# Antibody variants against a Lachnospiraceae glutaredoxin domain-containing protein

A loop arginine, met by an antibody tryptophan, two leucines and a glutamate, marks the site on this glutaredoxin domain-containing protein from Lachnospiraceae. Nearby lie hydrophobic strand residues and charged helix residues. All structures and outcomes are computed rather than measured, with binding changes reflecting how a structure prediction model scores each interface.

Target: MKLIIYGTKTCKDCVDALEVLEQKNVRYLFLEFSDSIGNLKRFLKIRDTNPMFNPVKEKGGIGVPLFVFEDGTMTFELDDVLARIDAASE

Starting Fv: VH: QVQLVQSGAEVKKPGASVKVSCKASGYIYKLDLINWMRQAPGQGLEWMGWILLANSETTYADKFQGRVTFTLDTSISTAYMELSRLRSDDTAVYYCARTDAPKVFGFDYWGQGTLVTVSS VL: DVVMTQSPLSLPVTLGQPASISCRSSQSVEFGIDVNFLHWYLQKPGQSPQLLIYLGSDRFSGVPDRFSGSGSGTDFTLKISRVEAEDVGVYYCMQNLHSPYTFGQGTKLEIK

This is the structural model for those sequences.
Amino acid sequence: MKLIIYGTKTCKDCVDALEVLEQKNVRYLFLEFSDSIGNLKRFLKIRDTNPMFNPVKEKGGIGVPLFVFEDGTMTFELDDVLARIDAASE
Amino acid sequence: QVQLVQSGAEVKKPGASVKVSCKASGYIYKLDLINWMRQAPGQGLEWMGWILLANSETTYADKFQGRVTFTLDTSISTAYMELSRLRSDDTAVYYCARTDAPKVFGFDYWGQGTLVTVSS
Amino acid sequence: DVVMTQSPLSLPVTLGQPASISCRSSQSVEFGIDVNFLHWYLQKPGQSPQLLIYLGSDRFSGVPDRFSGSGSGTDFTLKISRVEAEDVGVYYCMQNLHSPYTFGQGTKLEIK
């Protein structure tokens, strides 16, 4: 299963999610905002157009970690990611 | 800072096996992959597969399935590629390269290459 | 298998002039939005390949800014704004979204 994660290492929820995924040997691409301006630009394209971010914007939040699956579906919830990993392993 | 140092050139006869080593130094992350490629003289690059450093999980390109085996010796930070039942068209420079997960996903550091010559 | 097709295969360029190399994949190499699993390498004469551009457009550490990558999905371009003597070698595109990972045929850049 392919997995993209947007976020930053200064976000505790991001770090916690990565630790859980690492313990499960899940290969992910972590598009860390401070590593490249391109990572932030990719994230902002999603955040600026996807209505899933409306509650986040209303509270002044960023919306990270953001998890993106190969089929293009997205979630903020690590539990959704873990459910997909379990399903993919049979 | 990461370096991949491969074993020296090999001359083999058809039907033999060869085992090429790839020793890693510097920062190596357990979710990194070591990929193996080859390049026949005057030809392009061909991917052979990868091994995951965390648990030795492997993927082999179908073309090499059944003839190639990747292994790790984590005590000396070394990956191995063994190719069996060698043919003259297996003559190539063999490379190891790292996939920098989770950051780049390209092959960011390459070994210097190992020439394997298969001749009667 | 995803076929990677490079054009041109031979690229003679005058020193100081721009150069452009095309890479087309037989299947999309895009995953998510604007994340392309397409990478560019330079193999200088007698050397191992070295990474130039990753994820379609991101410059690898230490790569001069005269190198740039663009494109998405199936069509990608590597550009060199001003060719220098050290840029001579064979350029490869590579995709690693789909197994097996596949390379283009290579584009040999020479100073004419």
């Amino acid at each position: 299963m392919k997995l993209i994660i947007y976020g930053t290492k200064t976000c505790k929820d991001c770090v916690d999610a990565l630790e859980v995924l690492e313990q499960k040997n899940v290969r992910y691409l972590f598009l860390e905002f401070s590593d490249s301006i391109g990572n932030l630009k990719r994230f902002l394209k999603i955040r600026d157009t996807n209505p899933m971010f409306n509650p986040v914007k209303e509270k002044g939040g960023i919306g990270v970690p953001l998890f993106v699956f190969e089929d293009g579906t997205m979630t903020f919830e690590l539990d959704d990611v873990l459910a997909r990993i379990d399903a993919a392993s049979e | 800072q990461v370096q991949l140092v491969q074993s020296g050139a090999e001359v083999k006869k058809p039907g033999a096996s060869v085992k090429v080593s790839c020793k890693a130094s510097g920062y190596i992350y357990k979710l990194d992959l070591i990929n193996w490629m080859r390049q026949a003289p005057g030809q392009g690059l061909e991917w052979m597969g990868w091994i995951l450093l965390a648990n030795s999980e492997t993927t082999y390109a179908d073309k090499f399935q059944g003839r190639v085996t990747f292994t790790l010796d984590t005590s000396i930070s070394t990956a191995y590629m063994e190719l069996s039942r060698l043919r003259s068209d297996d003559t190539a420079v063999y490379y190891c390269a790292r996939t920098d997960a989770p950051k780049v996903f390209g092959f960011d550091y390459w070994g210097q290459g190992t020439l394997v010559t298969v001749s009667s | 298998d995803v076929v990677m097709t490079q054009s041109p295969l031979s690229l003679p360029v005058t020193l100081g002039q721009p150069a452009s190399i095309s890479c087309r994949s037989s299947q999309s190499v895009e995953f998510g939005i604007d994340v392309n699993f397409l990478h560019w390498y330079l193999q200088k004469p007698g050397q191992s390949p070295q990474l130039l551009i990753y994820l379609g457009s991101d410059r690898f550490s230490g790569v001069p800014d005269r190198f740039s990558g663009s494109g998405s999905g199936t069509d990608f371009t590597l550009k060199i704004s001003r060719v220098e003597a050290e840029d001579v070698g064979v350029y490869y595109c590579m995709q690693n979204l789909h197994s097996p990972y596949t390379f283009g045929q290579g584009t040999k850049l020479e100073i004419k």

H: and L: mark the antibody's heavy and light chains, and unprefixed residues belong to the target. Numbering is sequential along each chain. The parent is the best design so far.

## Trial 1: H:N55F and H:F105W

Together, H:N55F and H:F105W leave predicted affinity about the same. In CDR-H2, H:F55 rests against N25, which the asparagine only grazes. In CDR-H3, H:W105 extends beyond L29 to R27 and Y28. H:L31 trades E22 for R27 and H:W50 loses R27, so gains and losses may cancel. Neither mutation is kept.

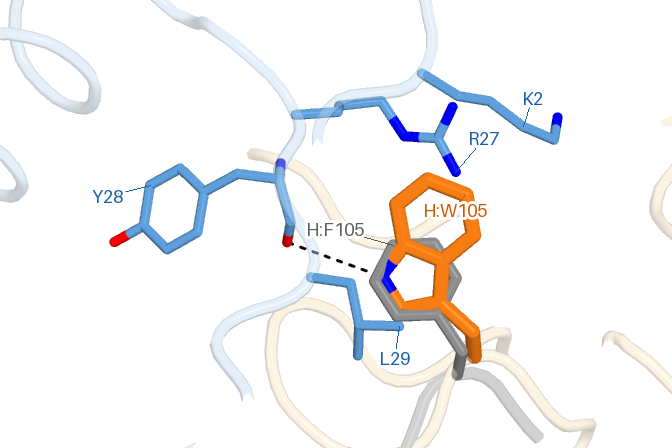
H:F105W beside K2, R27, Y28 and L29, with the old side chain gray, the new one orange and target residues blue. Throughout, dashed lines are the polar contacts of just the one model drawn; only those that persist from model to model count as bonds in the text.

## Trial 2: H:P102I and L:L97Y

The pair H:P102I and L:L97Y is level with the parent by the score. H:I102 in CDR-H3 preserves the backbone hydrogen bond with F30 and adds packing there. L:Y97 in CDR-L3 stays against K2 and gains hydrogen bonds with K2 and E70. The extra contacts bring no evident benefit, and the parent stands.

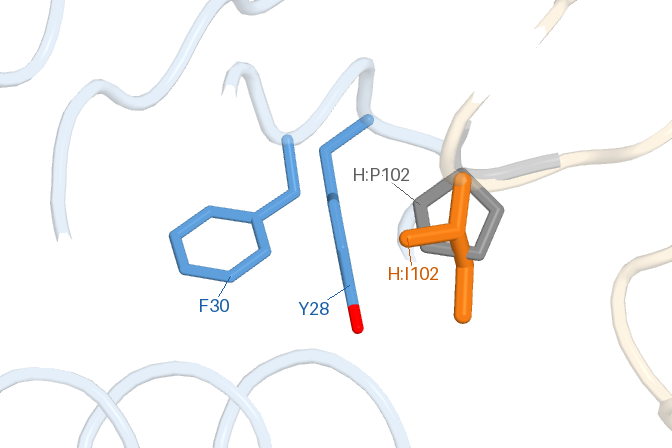
H:P102I with Y28 and F30.

## Trial 3: L:D34I

With L:D34I, predicted binding is essentially unchanged. This CDR-L1 position exchanges a K45 salt bridge and a backbone hydrogen bond to R42 for packing against both helix residues. Their long aliphatic stems plausibly suit a nonpolar partner too. The aspartate stays.

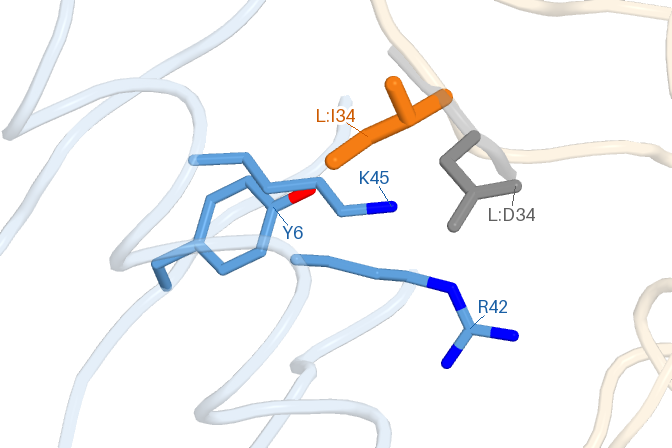
L:D34I with Y6, R42 and K45.

## Trial 4: H:K103L

H:K103L makes little difference to predicted affinity. The CDR-H3 lysine sits near the similarly charged K9, whereas leucine only brushes L29 and D35. The apparent repulsion therefore seems cheap, and the lysine remains.

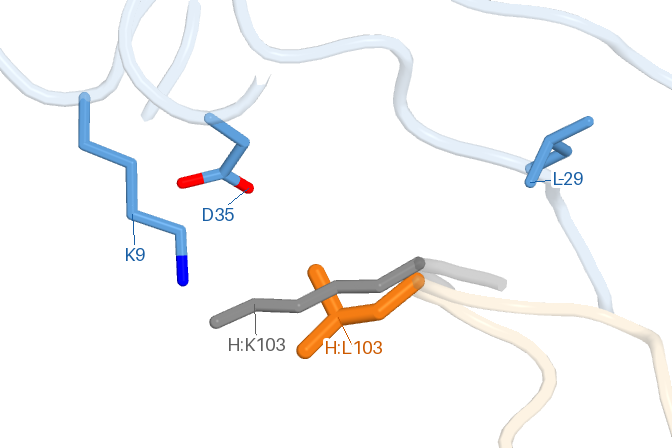
H:K103L with K9, L29 and D35.

## Trial 5: H:F105Y and L:V35D

Predicted affinity falls sharply with H:F105Y and L:V35D. In the parent, H:F105 contacts L29 and L:V35 in CDR-L1 contacts I4, both hydrophobic strand residues. The variant cannot be placed reliably. Burying a charge against I4 is a plausible cause, but the added hydroxyl may also contribute. Both are dropped.

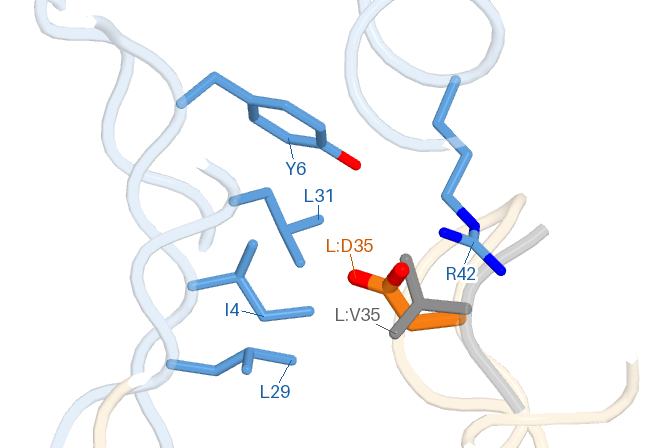
L:V35D laid onto the parent's pose, with I4, Y6, L29, L31 and R42.

## Trial 6: H:W50S

H:W50S is predicted to strengthen binding. The CDR-H2 tryptophan lies against R27, while serine makes no lasting target contact. H:L31 and H:F105 now reach R27, suggesting that, among these neighbors, removing the large ring lets the arginine settle differently. This variant becomes the parent.

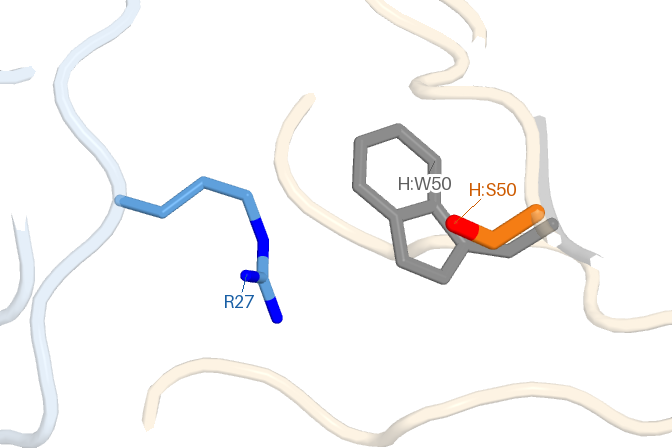
H:W50S with R27.

## Trial 7: H:P102E

The modelled interface deteriorates with H:P102E. Glutamate keeps the F30 backbone hydrogen bond and forms a salt bridge with K9, but gives up proline's packing against Y28 and F30. Packing of H:Y29 with E22 and L:I33 with K45 also disappears. The new charge pair apparently cannot repay these losses, so proline stays.

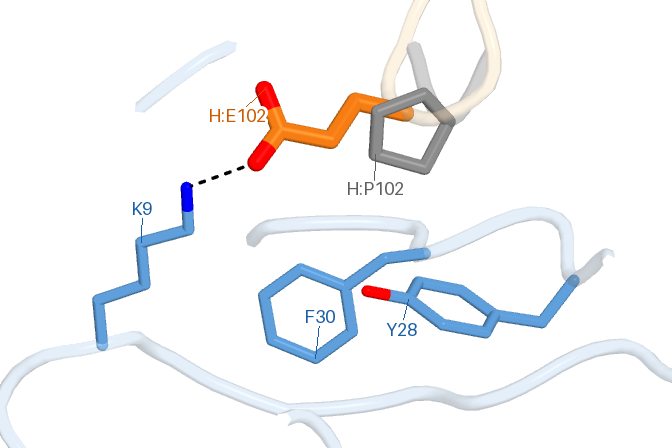
H:P102E with K9, Y28 and F30.

## Trial 8: L:Y101D

L:Y101D roughly ties with the parent by the score. The CDR-L3 tyrosine only skims K2, and aspartate finds no stable partner despite that nearby positive charge. The position looks peripheral, and the mutation is set aside.

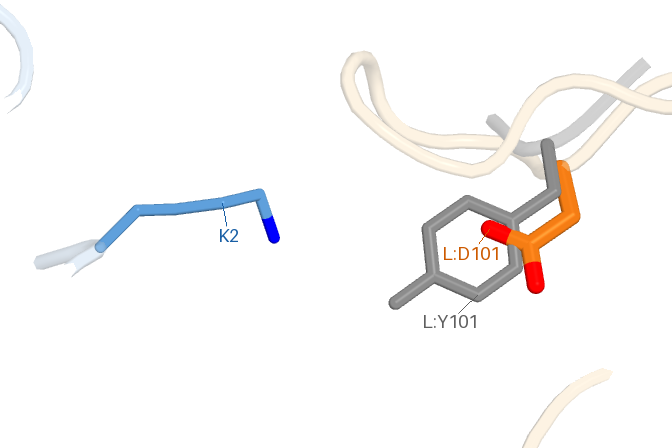
L:Y101D with K2.

## Trial 9: L:F31K and L:S57W

Combining L:F31K with L:S57W is predicted to weaken binding greatly. L:F31 in CDR-L1 spans K2, L3, I4, V68, F69 and E70; lysine retains only I4 and E70, hydrogen bonding to the latter's backbone. In CDR-L2, L:W57 turns a glancing R42 contact into packing, while heavy-chain contacts with N25, R27 and Y28 are lost. Losing the aromatic ring is the likelier cause, though it is not isolated. Neither is kept.

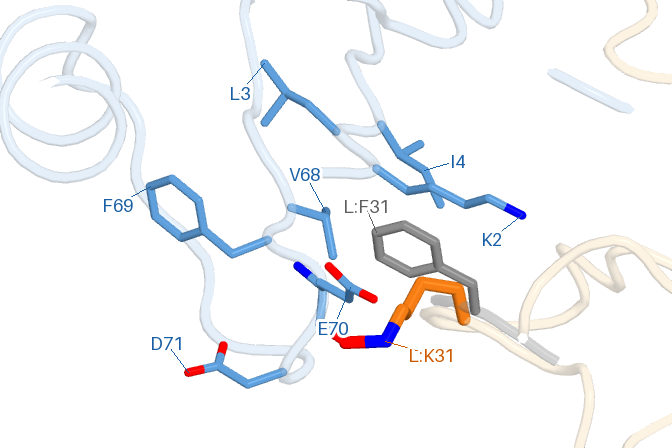
L:F31K with K2, L3, I4, V68, F69 and E70.

## Trial 10: H:A54V and H:G106A

Predicted affinity holds steady with H:A54V and H:G106A. Valine in CDR-H2 meets N25 as alanine does, and CDR-H3 position H:106 has no consistent target contact in either form. Elsewhere, L:I33 gains M74, while H:L31 loses E22 and L:F31 loses V68. The parent is unchanged.

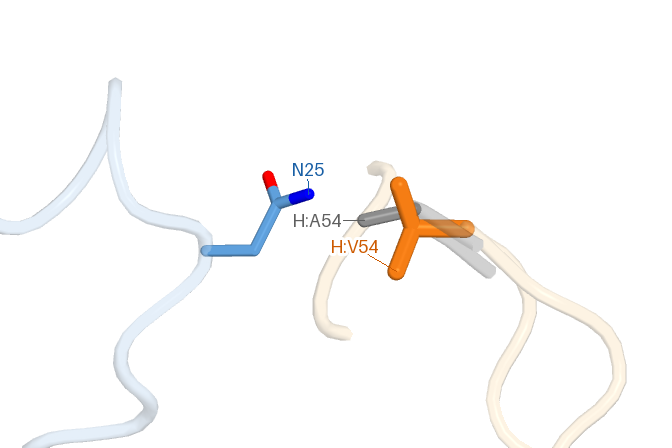
H:A54V with N25.

## Trial 11: H:F105P

Predicted affinity rises with H:F105P. Phenylalanine covers R27, Y28 and L29, whereas proline touches only L29. H:L31 shifts from R27 to Y28, H:K103 loses a D35 salt bridge, and L:F31 loses L3. These contacts do not explain the gain; proline may hold CDR-H3 in a favorable shape. The mutation is carried forward.

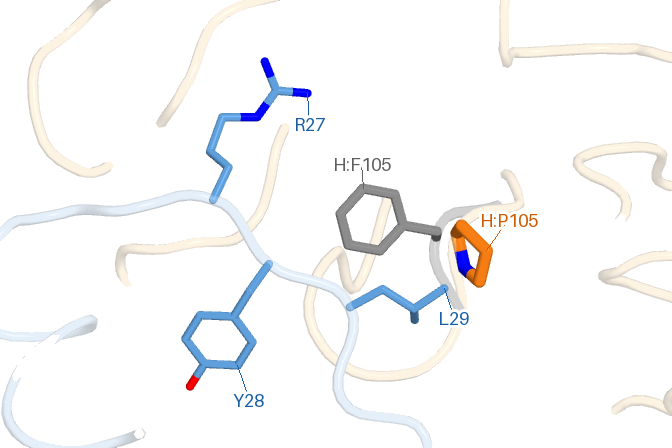
H:F105P with R27, Y28 and L29.

## Trial 12: H:A101T

H:A101T has no clear effect on predicted binding. The CDR-H3 alanine lies at the fringe of Y28 and L29, and the larger threonine reaches R27. That additional contact seems to offer little, and alanine is retained.

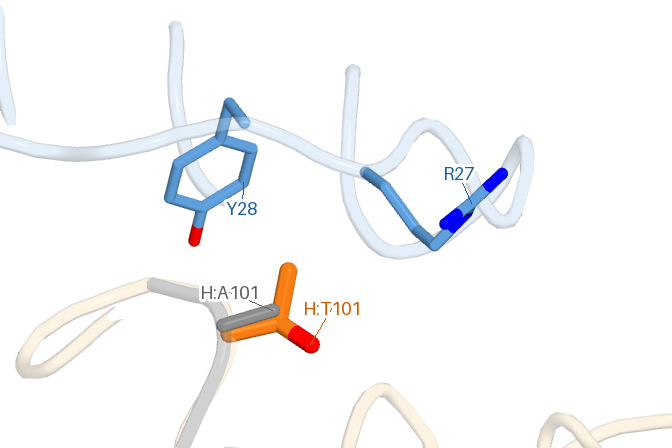
H:A101T with R27 and Y28.

## Trial 13: H:Y29F

By the score, H:Y29F is comparable to the parent. Removing the hydroxyl from this CDR-H1 ring replaces a hydrogen bond to the helix residue E22 with packing. The bond appears dispensable, though the parent keeps its tyrosine.

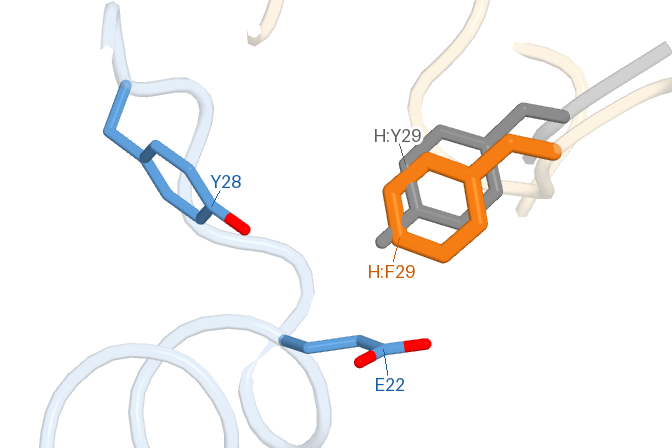
H:Y29F with E22 and Y28.

## Trial 14: L:V35Y

L:V35Y is far inferior by the score. Valine fits against I4, but the tyrosine variant yields no trustworthy arrangement of the complex. Taken with the aspartate-containing pair in trial 5, this suggests a tight, nonpolar space that tolerates bulk, and perhaps charge, poorly. Valine stays.

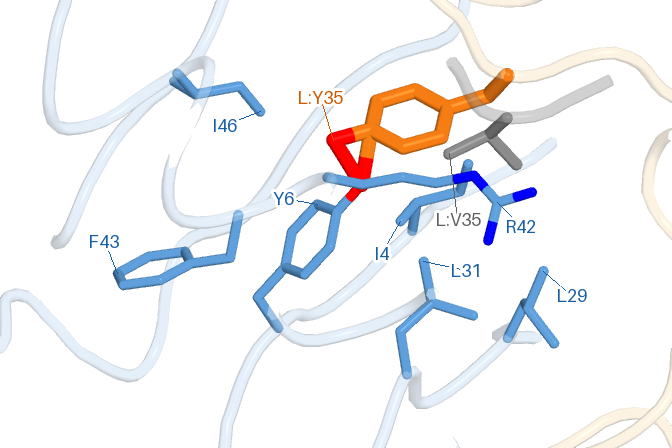
L:V35Y with I4, Y6, L29, L31, R42, F43 and I46.

## Trial 15: H:L52I and L:S57I

With H:L52I and L:S57I, predicted affinity decreases. H:I52 in CDR-H2 maintains leucine's R27 contact, L:I57 leans more fully on R42, and L:D58 gains a hydrogen bond to S36. However, H:L31 loses Y28 and H:A54 loses N25. Either β-branched side chain could disturb the fit, and both are discarded.

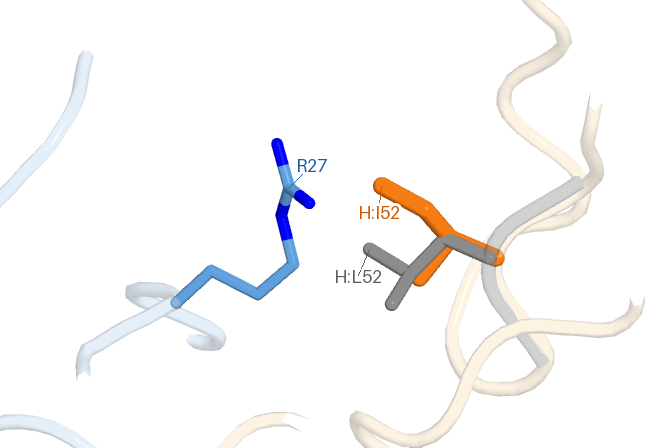
H:L52I with R27.

## Trial 16: L:D34W

L:D34W leaves predicted affinity near the parent's. Tryptophan gives up the K45 salt bridge, preserves the backbone hydrogen bond to R42 and extends the packing from R42 and K45 to I46. H:A54 loses N25 and L:L97 loses K2. As with isoleucine, the position seems permissive, and the parent stands.

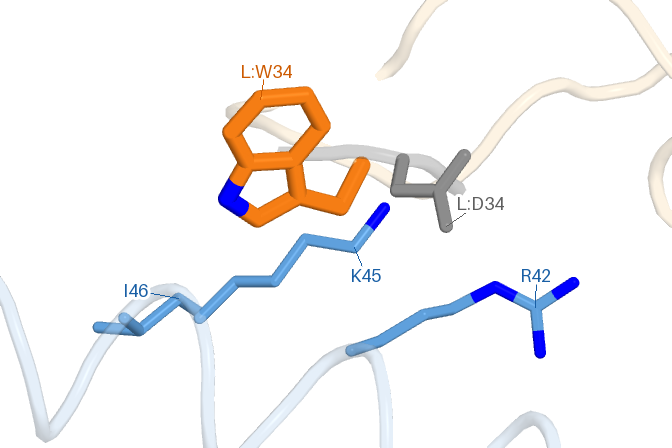
L:D34W with R42, K45 and I46.

## Trial 17: H:S50W and H:L52F

The modelled interface improves with H:S50W and H:L52F. The restored tryptophan regains R27, and H:F52 adds N25 to leucine's R27 contact, while H:L33 leaves R27. Aromatic rings can favorably flank an arginine's flat, charged end. Because serine is superior at H:50 in trial 6, tryptophan's value may depend on H:F52 or H:P105, or phenylalanine may supply the gain alone. Both mutations are kept.

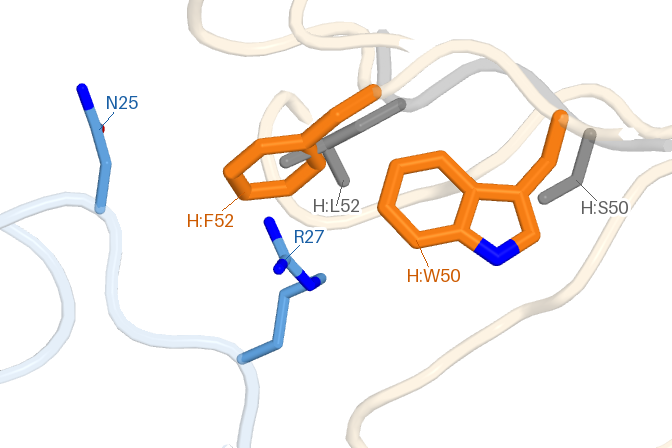
H:S50W and H:L52F with N25 and R27.

## The resulting design

The trial 17 variant is the best overall and is far superior to the start by the score, with a confidently predicted interface. Since H:50 returns to tryptophan, it differs from the start only by H:L52F and H:F105P.

Final Fv: VH: QVQLVQSGAEVKKPGASVKVSCKASGYIYKLDLINWMRQAPGQGLEWMGWIFLANSETTYADKFQGRVTFTLDTSISTAYMELSRLRSDDTAVYYCARTDAPKVPGFDYWGQGTLVTVSS VL: DVVMTQSPLSLPVTLGQPASISCRSSQSVEFGIDVNFLHWYLQKPGQSPQLLIYLGSDRFSGVPDRFSGSGSGTDFTLKISRVEAEDVGVYYCMQNLHSPYTFGQGTKLEIK

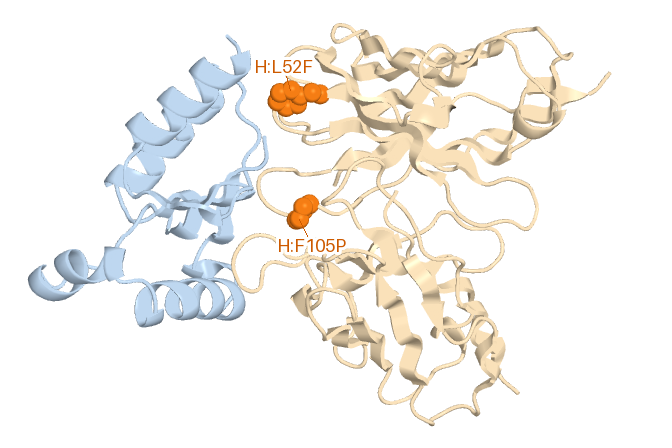
The whole final complex, with the target pale blue, the binder pale orange and side chains that differ from the start as orange spheres.

## What this target wants

Over the strands, the predictions favor a compact hydrophobic residue at L:35 against I4 and, on evidence from a paired mutation, an aromatic ring at L:31 across K2, I4 and V68 to E70. In CDR-H3 they favor proline at H:105 against L29. H:102 pairs its backbone with F30 and suits a nonpolar side chain, proline or apparently isoleucine.

Around R27, the favored arrangement combines H:W50 and H:F52 with a salt bridge from H:E57, while H:Y29, H:K30 and H:L31 cover the E22 and N25 region. L:D58 and L:D34 complement R42 and K45, although L:34 also accepts hydrophobic side chains.

The predictions argue against tyrosine at L:35 and glutamate at H:102. Aspartate at L:35, lysine at L:31, isoleucine at H:52 and larger residues at L:57 are suspect, but appear only in paired mutations. Extra contacts alone often leave predicted affinity unchanged, so fit over the strands and around R27 appears to matter more than added bulk.